Client: The target is a FeoA domain-containing ferrous iron transporter protein from Chloroflexota: MTPPESGKIPASLRRAIETAPQQPLDAIVRVRSADDETQSRLEAAGLTVRYRLNLVPQFVVTGPGQALLSLADAEWLVGVEVDRSVHTWQ

The starting binder is a nanobody, numbered sequentially rather than by an antibody scheme: QVQLQESGGGLVQPGGSLTLSCAASGYTSGIKAMGWFRQAPGKENEGVAAISTSDGYTTYADSVKGRFTISRDNAKDTVYLRMNSLKPEDTAIYYCASQTVDARTGVSIFYWGQGTQVTVSS

Modelled complex:
């Protein structure tokens, strides 16, 4: 595979997770469908679902960053970004 | 409670354009997404477009991609649906919807507007 299988997880987030894989973070997870099956898959990966949006297919989750990396190649995953109301890492 | 008020519907010729607006009022701080649905006579309700209020992510029905654009005015709690290249099959009542989420409990409540008619006919 010449390119990464997906750019679903931003490279900067991937590097941050690889530095501290157990560090909990809050994330917005964009999915193909925000259904019960997808929620179960997120939870099985070790994430806690804080809430689900239905008008847009998103979950807001918390958990260790390595759980997000374990999902990087899932066909139902569209994208991931960090969910922060305040930018404390500046 | 959230109230949604749609406007901008009307009669337009095929190939024409309209912009719908939806103003949210009341308890708007918990709104996490807003969007548009439509129902044509004899058809099921169909999601058209939606936008997340947290990250601005947009989604569209395949039937409207490239022709319709949803946008949001953060300062006014208002979303817009710009509809270009309108076709007779876009004729429907268009409803605004919102999803309020209590971030502590994850409980959602959906609110709907009254609907605005869009008619595309020559």
């Amino acid at each position: 595979m010449t390119p990464p299988e997906s750019g679903k997880i931003p490279a900067s987030l991937r590097r941050a997770i690889e530095t501290a894989p157990q560090q909990p973070l809050d994330a917005i997870v964009r999915v193909r469908s925000a259904d019960d099956e997808t929620q179960s898959r997120l939870e099985a990966a070790g994430l806690t679902v804080r809430y689900r949006l239905n008008l847009v297919p998103q979950f807001v989750v918390t958990g260790p960053g390595q759980a997000l990396l374990s999902l990087a190649d899932a066909e139902w995953l569209v994208g991931v970004e960090v969910d922060r109301s305040v930018h404390t890492w500046q | 409670q959230v109230q949604l008020q749609e406007s901008g519907g009307g009669l337009v010729q095929p190939g024409g354009s309209l912009t719908l607006s939806c103003a949210a009022s009341g308890y708007t701080s918990g709104i996490k997404a807003m969007g548009w649905f439509r129902q044509a006579p004899g058809k099921e309700n169909e999601g058209v477009a939606a936008i997340s209020t947290s990250d601005g992510y947009t989604t569209y029905a395949d039937s409207v991609k490239g022709r319709f654009t949803i946008s949001r005015d953060n300062a006014k709690d208002t979303v817009y649906l710009r509809m270009n290249s309108l076709k007779p099959e876009d004729t429907a009542i268009y409803y605004c919807a919102s999803q309020t989420v209590d971030a502590r409990t994850g409980v959602s409540i959906f609110y709907w507007g009254q609907g605005t008619q869009v008619t595309v006919s020559s």

Where do they meet?

Consultant: Around the target's Asn54–Pro57 loop and neighboring strands. Binder Ala33, Phe37, Ala50 and Phe110 surround target Leu55, while binder Gln99 hydrogen-bonds to the nearby backbone. Binder Lys32 and Val101 rest on target Tyr51, and CDR2 faces target Ile28, Arg30, Gln58 and Glu81. All structures and binding effects here are computed, not measured. Each variant is compared with the reference, the best design so far.

Client: Is D55L, in CDR2, a stronger binder than the reference or a weaker one?

Consultant: Neither; predicted binding is about equal. Binder Asp55 touches target Ile28, salt-bridges to Arg30 and hydrogen-bonds to Gln58, but sits near negatively charged Glu81. Leucine simply packs against Ile28 and Glu81, and binder Thr59 loses target Val56. Relief from repulsion may offset the lost bonds.

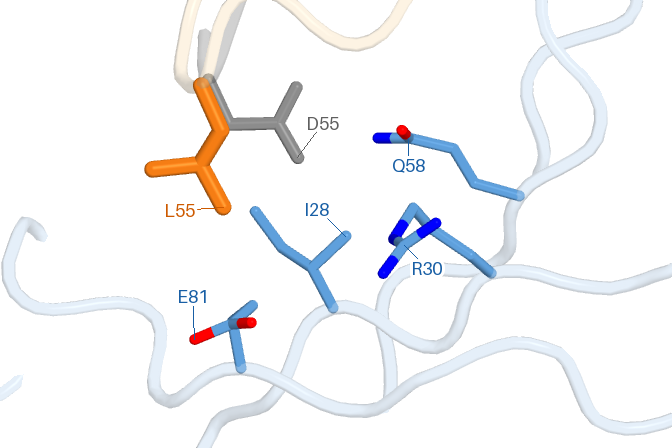
D55L beside target Ile28, Arg30, Gln58 and Glu81, with the old side chain gray, the new one orange and target residues blue. Here and below, any dashes link polar atoms that lie close in one sampled model; some don't hold up in repeat predictions, and the text doesn't count them.

Client: What's the binding verdict on K32D, in CDR1?

Consultant: Strongly unfavorable, as predicted. Binder Lys32 lies against target Tyr51 and Leu53, and with aspartate no reliable pose emerges. Lysine's long hydrocarbon stem probably suits that surface better than a short acid does.

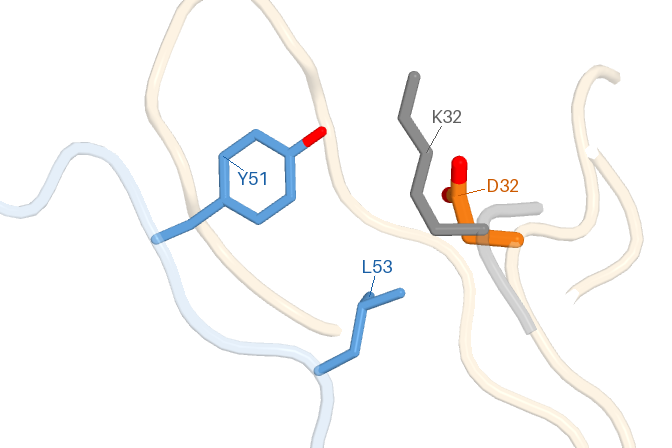
K32D with target Tyr51 and Leu53.

Client: What's the binding outcome of D55N?

Consultant: A predicted improvement, making this the reference. Binder Asn55 gives up the salt bridge to target Arg30, but still touches Ile28 and now packs against and hydrogen-bonds to Glu81. The neutral amide apparently turns repulsion into attraction, supplying a donor that leucine lacks.

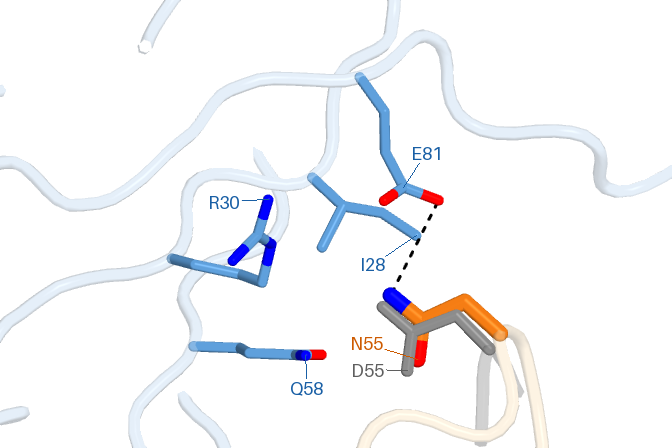
D55N with target Ile28, Arg30, Gln58 and Glu81.

Client: Does S108G, in CDR3, strengthen or weaken binding?

Consultant: It is predicted to weaken it. Binder Ser108 only grazes target Arg52, and glycine makes no lasting contact. So small a loss hardly explains the result, though glycine might loosen the loop.

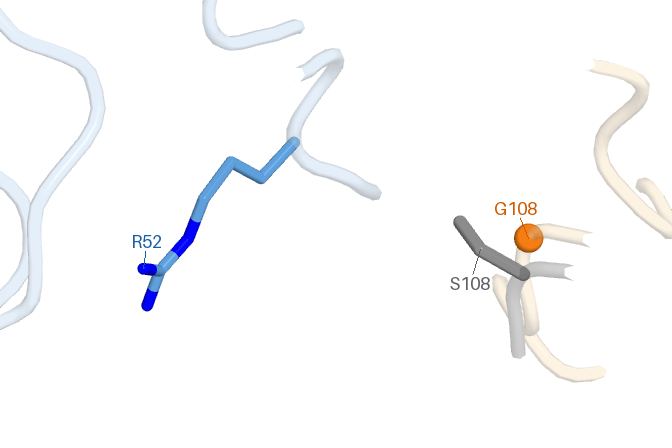
S108G with target Arg52.

Client: What's the verdict on T59Y, in CDR2?

Consultant: No real change in predicted binding, so Thr59 stays. Both side chains pack against target Val56 and Pro57, and tyrosine adds a hydrogen bond to Gln58. Binder Ala33 also reaches target Val56, while binder Ser52 and Tyr57 gain hydrogen bonds to target Gln58 and Arg30, respectively. Extra contacts need not bring a net gain.

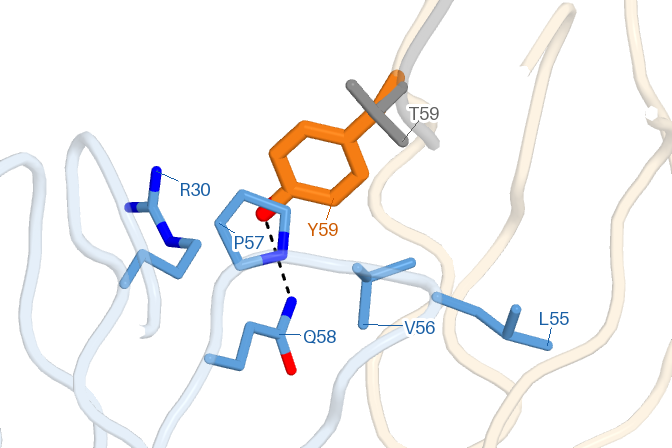
T59Y with target Arg30, Leu55, Val56, Pro57 and Gln58.

Client: What comes of S52K, also in CDR2?

Consultant: A large drop in predicted binding. Binder Ser52 just brushes target Leu53, Val56 and Gln58, whereas lysine presses against Leu53 and Gln58. Binder Tyr57 gains contacts, but Lys32 loses target Tyr51, and Asn55 loses target Ile28 and its hydrogen bond to Glu81. The longer side chain seems to displace its neighbors.

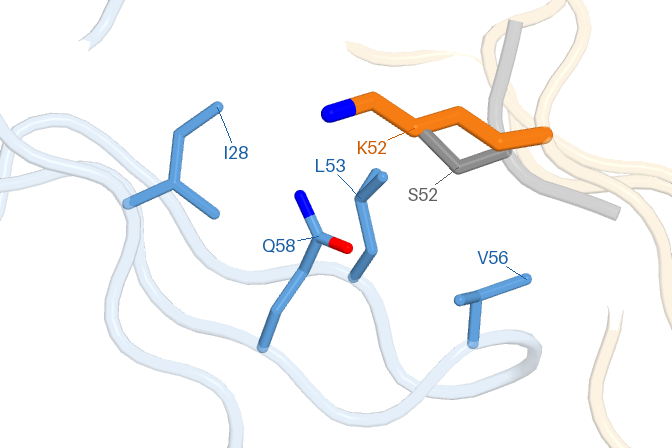
S52K with target Ile28, Leu53, Val56 and Gln58.

Client: Is T28N/I31L/A50L/A97Q stronger or weaker than the reference?

Consultant: Far weaker by prediction, with no dependable pose. In the reference, binder Thr28 and Ile31 make no steady contact, while Ala50 packs against target Leu55 and Ala97 grazes it. Enlarging both alanines could crowd that leucine, but no mutation is isolated.

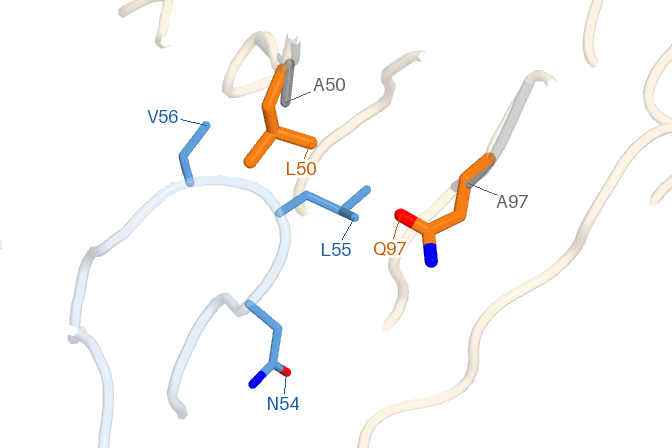
A50L and A97Q, overlaid on the earlier design's pose, with target Asn54, Leu55 and Val56.

Client: What's the verdict on I31V/A50D/T59M/G106R?

Consultant: Strongly unfavorable for predicted binding, although contacts change little. Binder Val31 stays off the target, Met59 keeps target Val56 and Pro57, and Arg106, like the glycine, skims target Arg50. Binder Asp50 still meets target Leu55. Burying an acid against a hydrophobic side chain is one plausible cost, and bringing two arginines together is another.

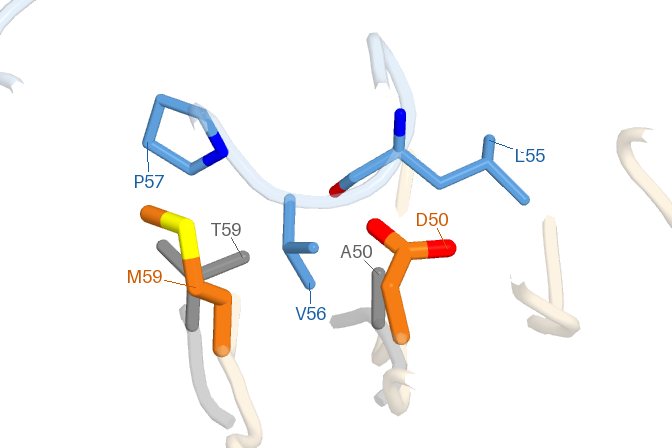
T59M and A50D with target Leu55, Val56 and Pro57.

Client: What's the outcome of Y57R/T59Y/Q99E/A103E?

Consultant: Improved predicted binding, and all four mutations enter the reference. Binder Arg57 packs against target Arg30 as tyrosine did, and despite their like charges it forms a salt bridge with Glu81. Binder Tyr59 and Ser52 both hydrogen-bond to target Gln58.

In CDR3, Glu99 keeps glutamine's hydrogen bonds to target Asn54 and swaps a backbone bond at Arg52 for one at Leu55, plausible for a carboxylate facing backbone NH groups. Binder Glu103 brushes target Arg50, where alanine had no steady contact. Binder Ala33 gains target Val56, while Ala50 leaves target Leu55. T59Y alone was neutral, so the other mutations probably contribute, but none can be singled out.

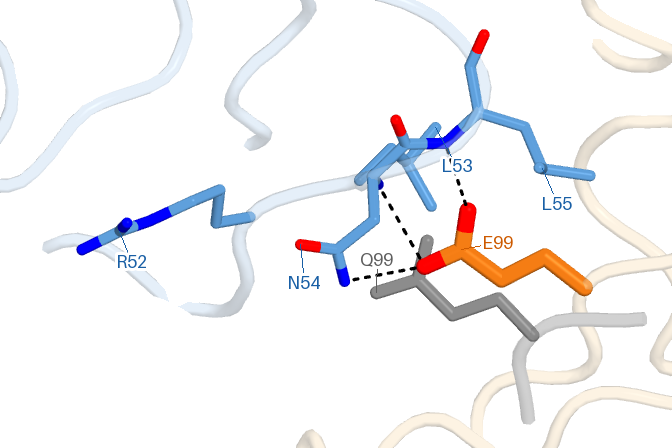
Q99E with target Arg52, Leu53, Asn54 and Leu55.

Client: Does S52V/R57K/Y59T/S108A bind more strongly or more weakly?

Consultant: Much more weakly, the prediction says. Binder Val52 packs against target Leu53, Val56 and Gln58 but cannot make serine's hydrogen bond. Binder Lys57 stays near target Arg30 without the compensating bridge to Glu81. Binder Thr59 loses target Pro57 and Gln58, and Ala108 loses serine's faint contacts. The combined loss of polar bonds may be responsible.

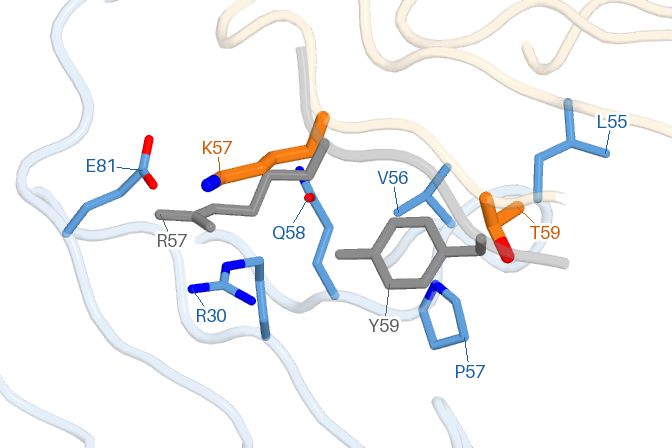
R57K and Y59T with target Arg30, Leu55, Val56, Pro57, Gln58 and Glu81.

Client: What's the verdict on S52Y?

Consultant: Unfavorable: weaker predicted binding. Binder Tyr52 trades serine's hydrogen bond to target Gln58 for packing against Ile28, Leu53 and Gln58. Binder Ala50 regains target Leu55, but Asn55 no longer packs against target Glu81. Together with S52K, this suggests the position suits a small polar residue.

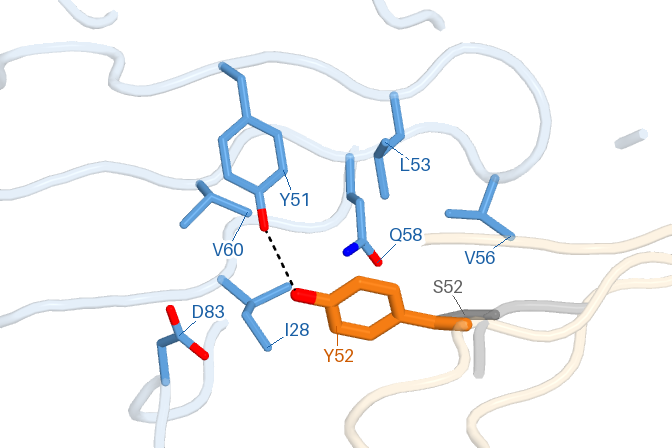
S52Y with target Ile28, Tyr51, Leu53, Val56, Gln58, Val60 and Asp83.

Client: What's the outcome of G35S/S52R/S54K/R57K?

Consultant: A steep predicted reduction, with no trustworthy pose. In the reference, binder Gly35 and Ser54 lightly touch target Leu55 and Ile28, respectively, while binder Ser52 and Arg57 bond to target Gln58 and Glu81. Bulk at binder position 52 is a suspect, as is added positive charge on the loop facing target Arg30.

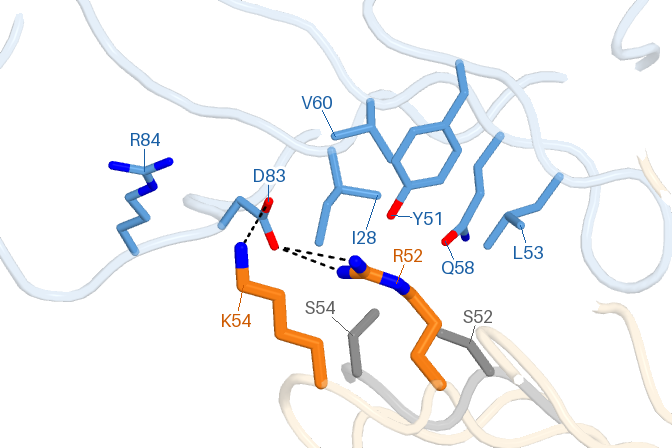
S52R and S54K with target Ile28, Tyr51, Leu53, Gln58, Val60, Asp83 and Arg84.

Client: Is G35L/N55Q/A97P/V101M stronger or weaker?

Consultant: It is expected to be far weaker, and its placement is uncertain. Binder Gly35 and Ala97 border target Leu55, Val101 rests on target Tyr51, and Asn55 hydrogen-bonds to target Gln58 and Glu81 in the reference. Leucine could crowd the pocket, proline distort the backbone, or glutamine overshoot its partners; these effects cannot be separated.

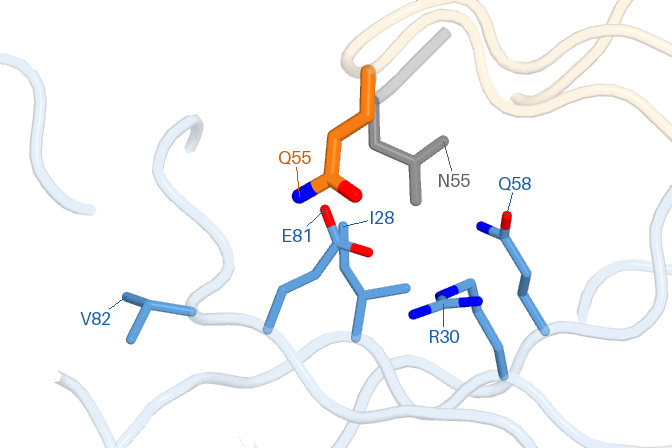
N55Q, overlaid on the earlier design's pose, with target Ile28, Arg30, Gln58, Glu81 and Val82.

Client: What's the verdict on E99D?

Consultant: Unfavorable for predicted binding. Binder Asp99 keeps glutamate's packing and hydrogen bonds along target Leu53, Asn54 and Leu55. However, target Leu55 leaves binder Phe37 for Ala50 and Ala97, and binder Tyr59 loses its bond to target Gln58. The shorter acid may hold the loop only by shifting the fit.

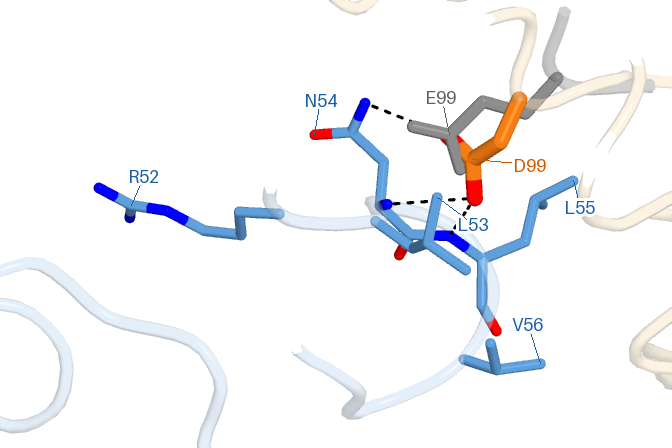
E99D with target Arg52, Leu53, Asn54, Leu55 and Val56.

Client: What's the outcome of A33G/G35E/S52R/N55M?

Consultant: A large predicted reduction, without a credible pose. The mutations remove binder Ala33's methyl group from target Leu55 and Val56, put an acid beside that leucine, and replace Ser52 and Asn55, the binder residues bonding to target Gln58 and, for Asn55, Glu81. Any of these could contribute.

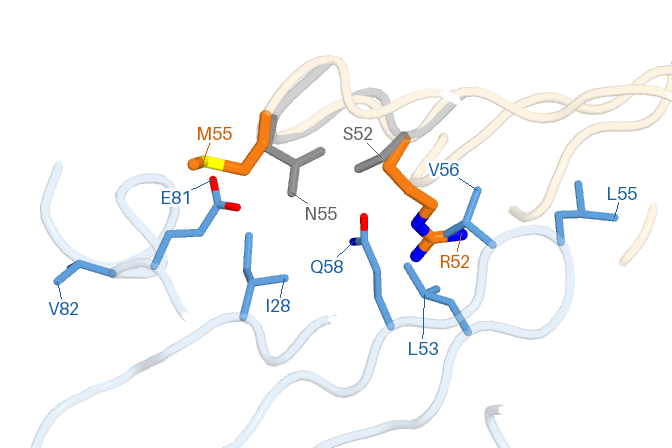
N55M and S52R, overlaid on the earlier design's pose, with target Ile28, Leu53, Leu55, Val56, Gln58, Glu81 and Val82.

Client: Is S54L, in CDR2, stronger or weaker than the reference?

Consultant: Stronger by prediction, so it becomes the reference. Binder Ser54 scarcely reaches target Ile28, while leucine packs against both Ile28 and Leu53. It appears to cover a hydrophobic patch without costing contacts elsewhere.

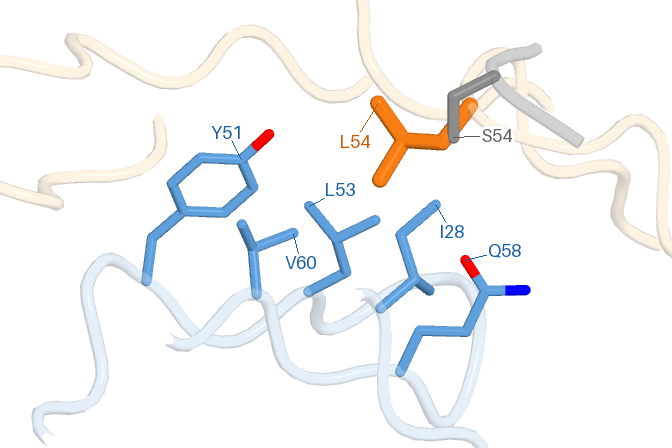
S54L with target Ile28, Tyr51, Leu53, Gln58 and Val60.

Client: Which design is best overall?

Consultant: That one, carrying S54L/D55N/Y57R/T59Y/Q99E/A103E. It is predicted to bind far better than the start, through a confidently modelled interface in which binder Glu103 salt-bridges to target Arg50 and packs against Tyr51.

Its sequence is: QVQLQESGGGLVQPGGSLTLSCAASGYTSGIKAMGWFRQAPGKENEGVAAISTLNGRTYYADSVKGRFTISRDNAKDTVYLRMNSLKPEDTAIYYCASETVDERTGVSIFYWGQGTQVTVSS

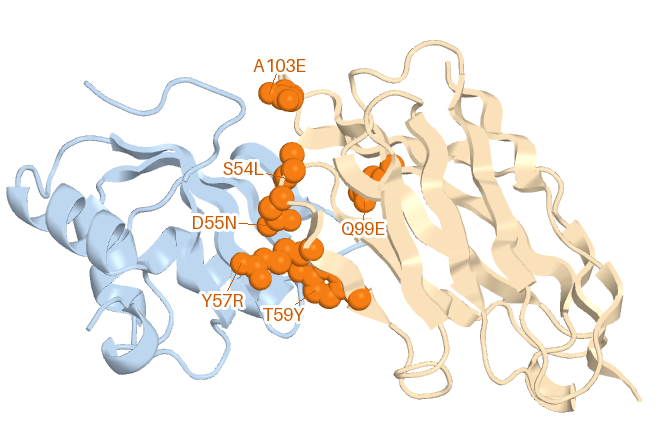
The whole final complex, with the target pale blue, the binder pale orange and side chains that differ from the start as orange spheres.

Client: What does this target want from a binder?

Consultant: The predictions favor a nonpolar pocket for target Leu55, formed by binder Ala33, Phe37 and Phe110, with glutamate rather than aspartate at binder position 99 holding the loop backbone. They favor hydrophobic cover for target Ile28, Tyr51 and Leu53, from binder Leu54, Val101 and the stem of Lys32. Target Gln58 and Glu81 suit hydrogen-bonding partners, notably a small serine at binder position 52 and a neutral amide at 55. Binder Arg57, Tyr59 and Glu103 add complementary polar contacts, though their benefit appears only as a group with Glu99.

The predictions disfavor bulk at binder position 52, aspartate at 32 or 55, and glycine at 108. Less certainly, since those mutations come only in combinations, they argue against large or charged residues at binder positions 35, 50 and 97, around target Leu55.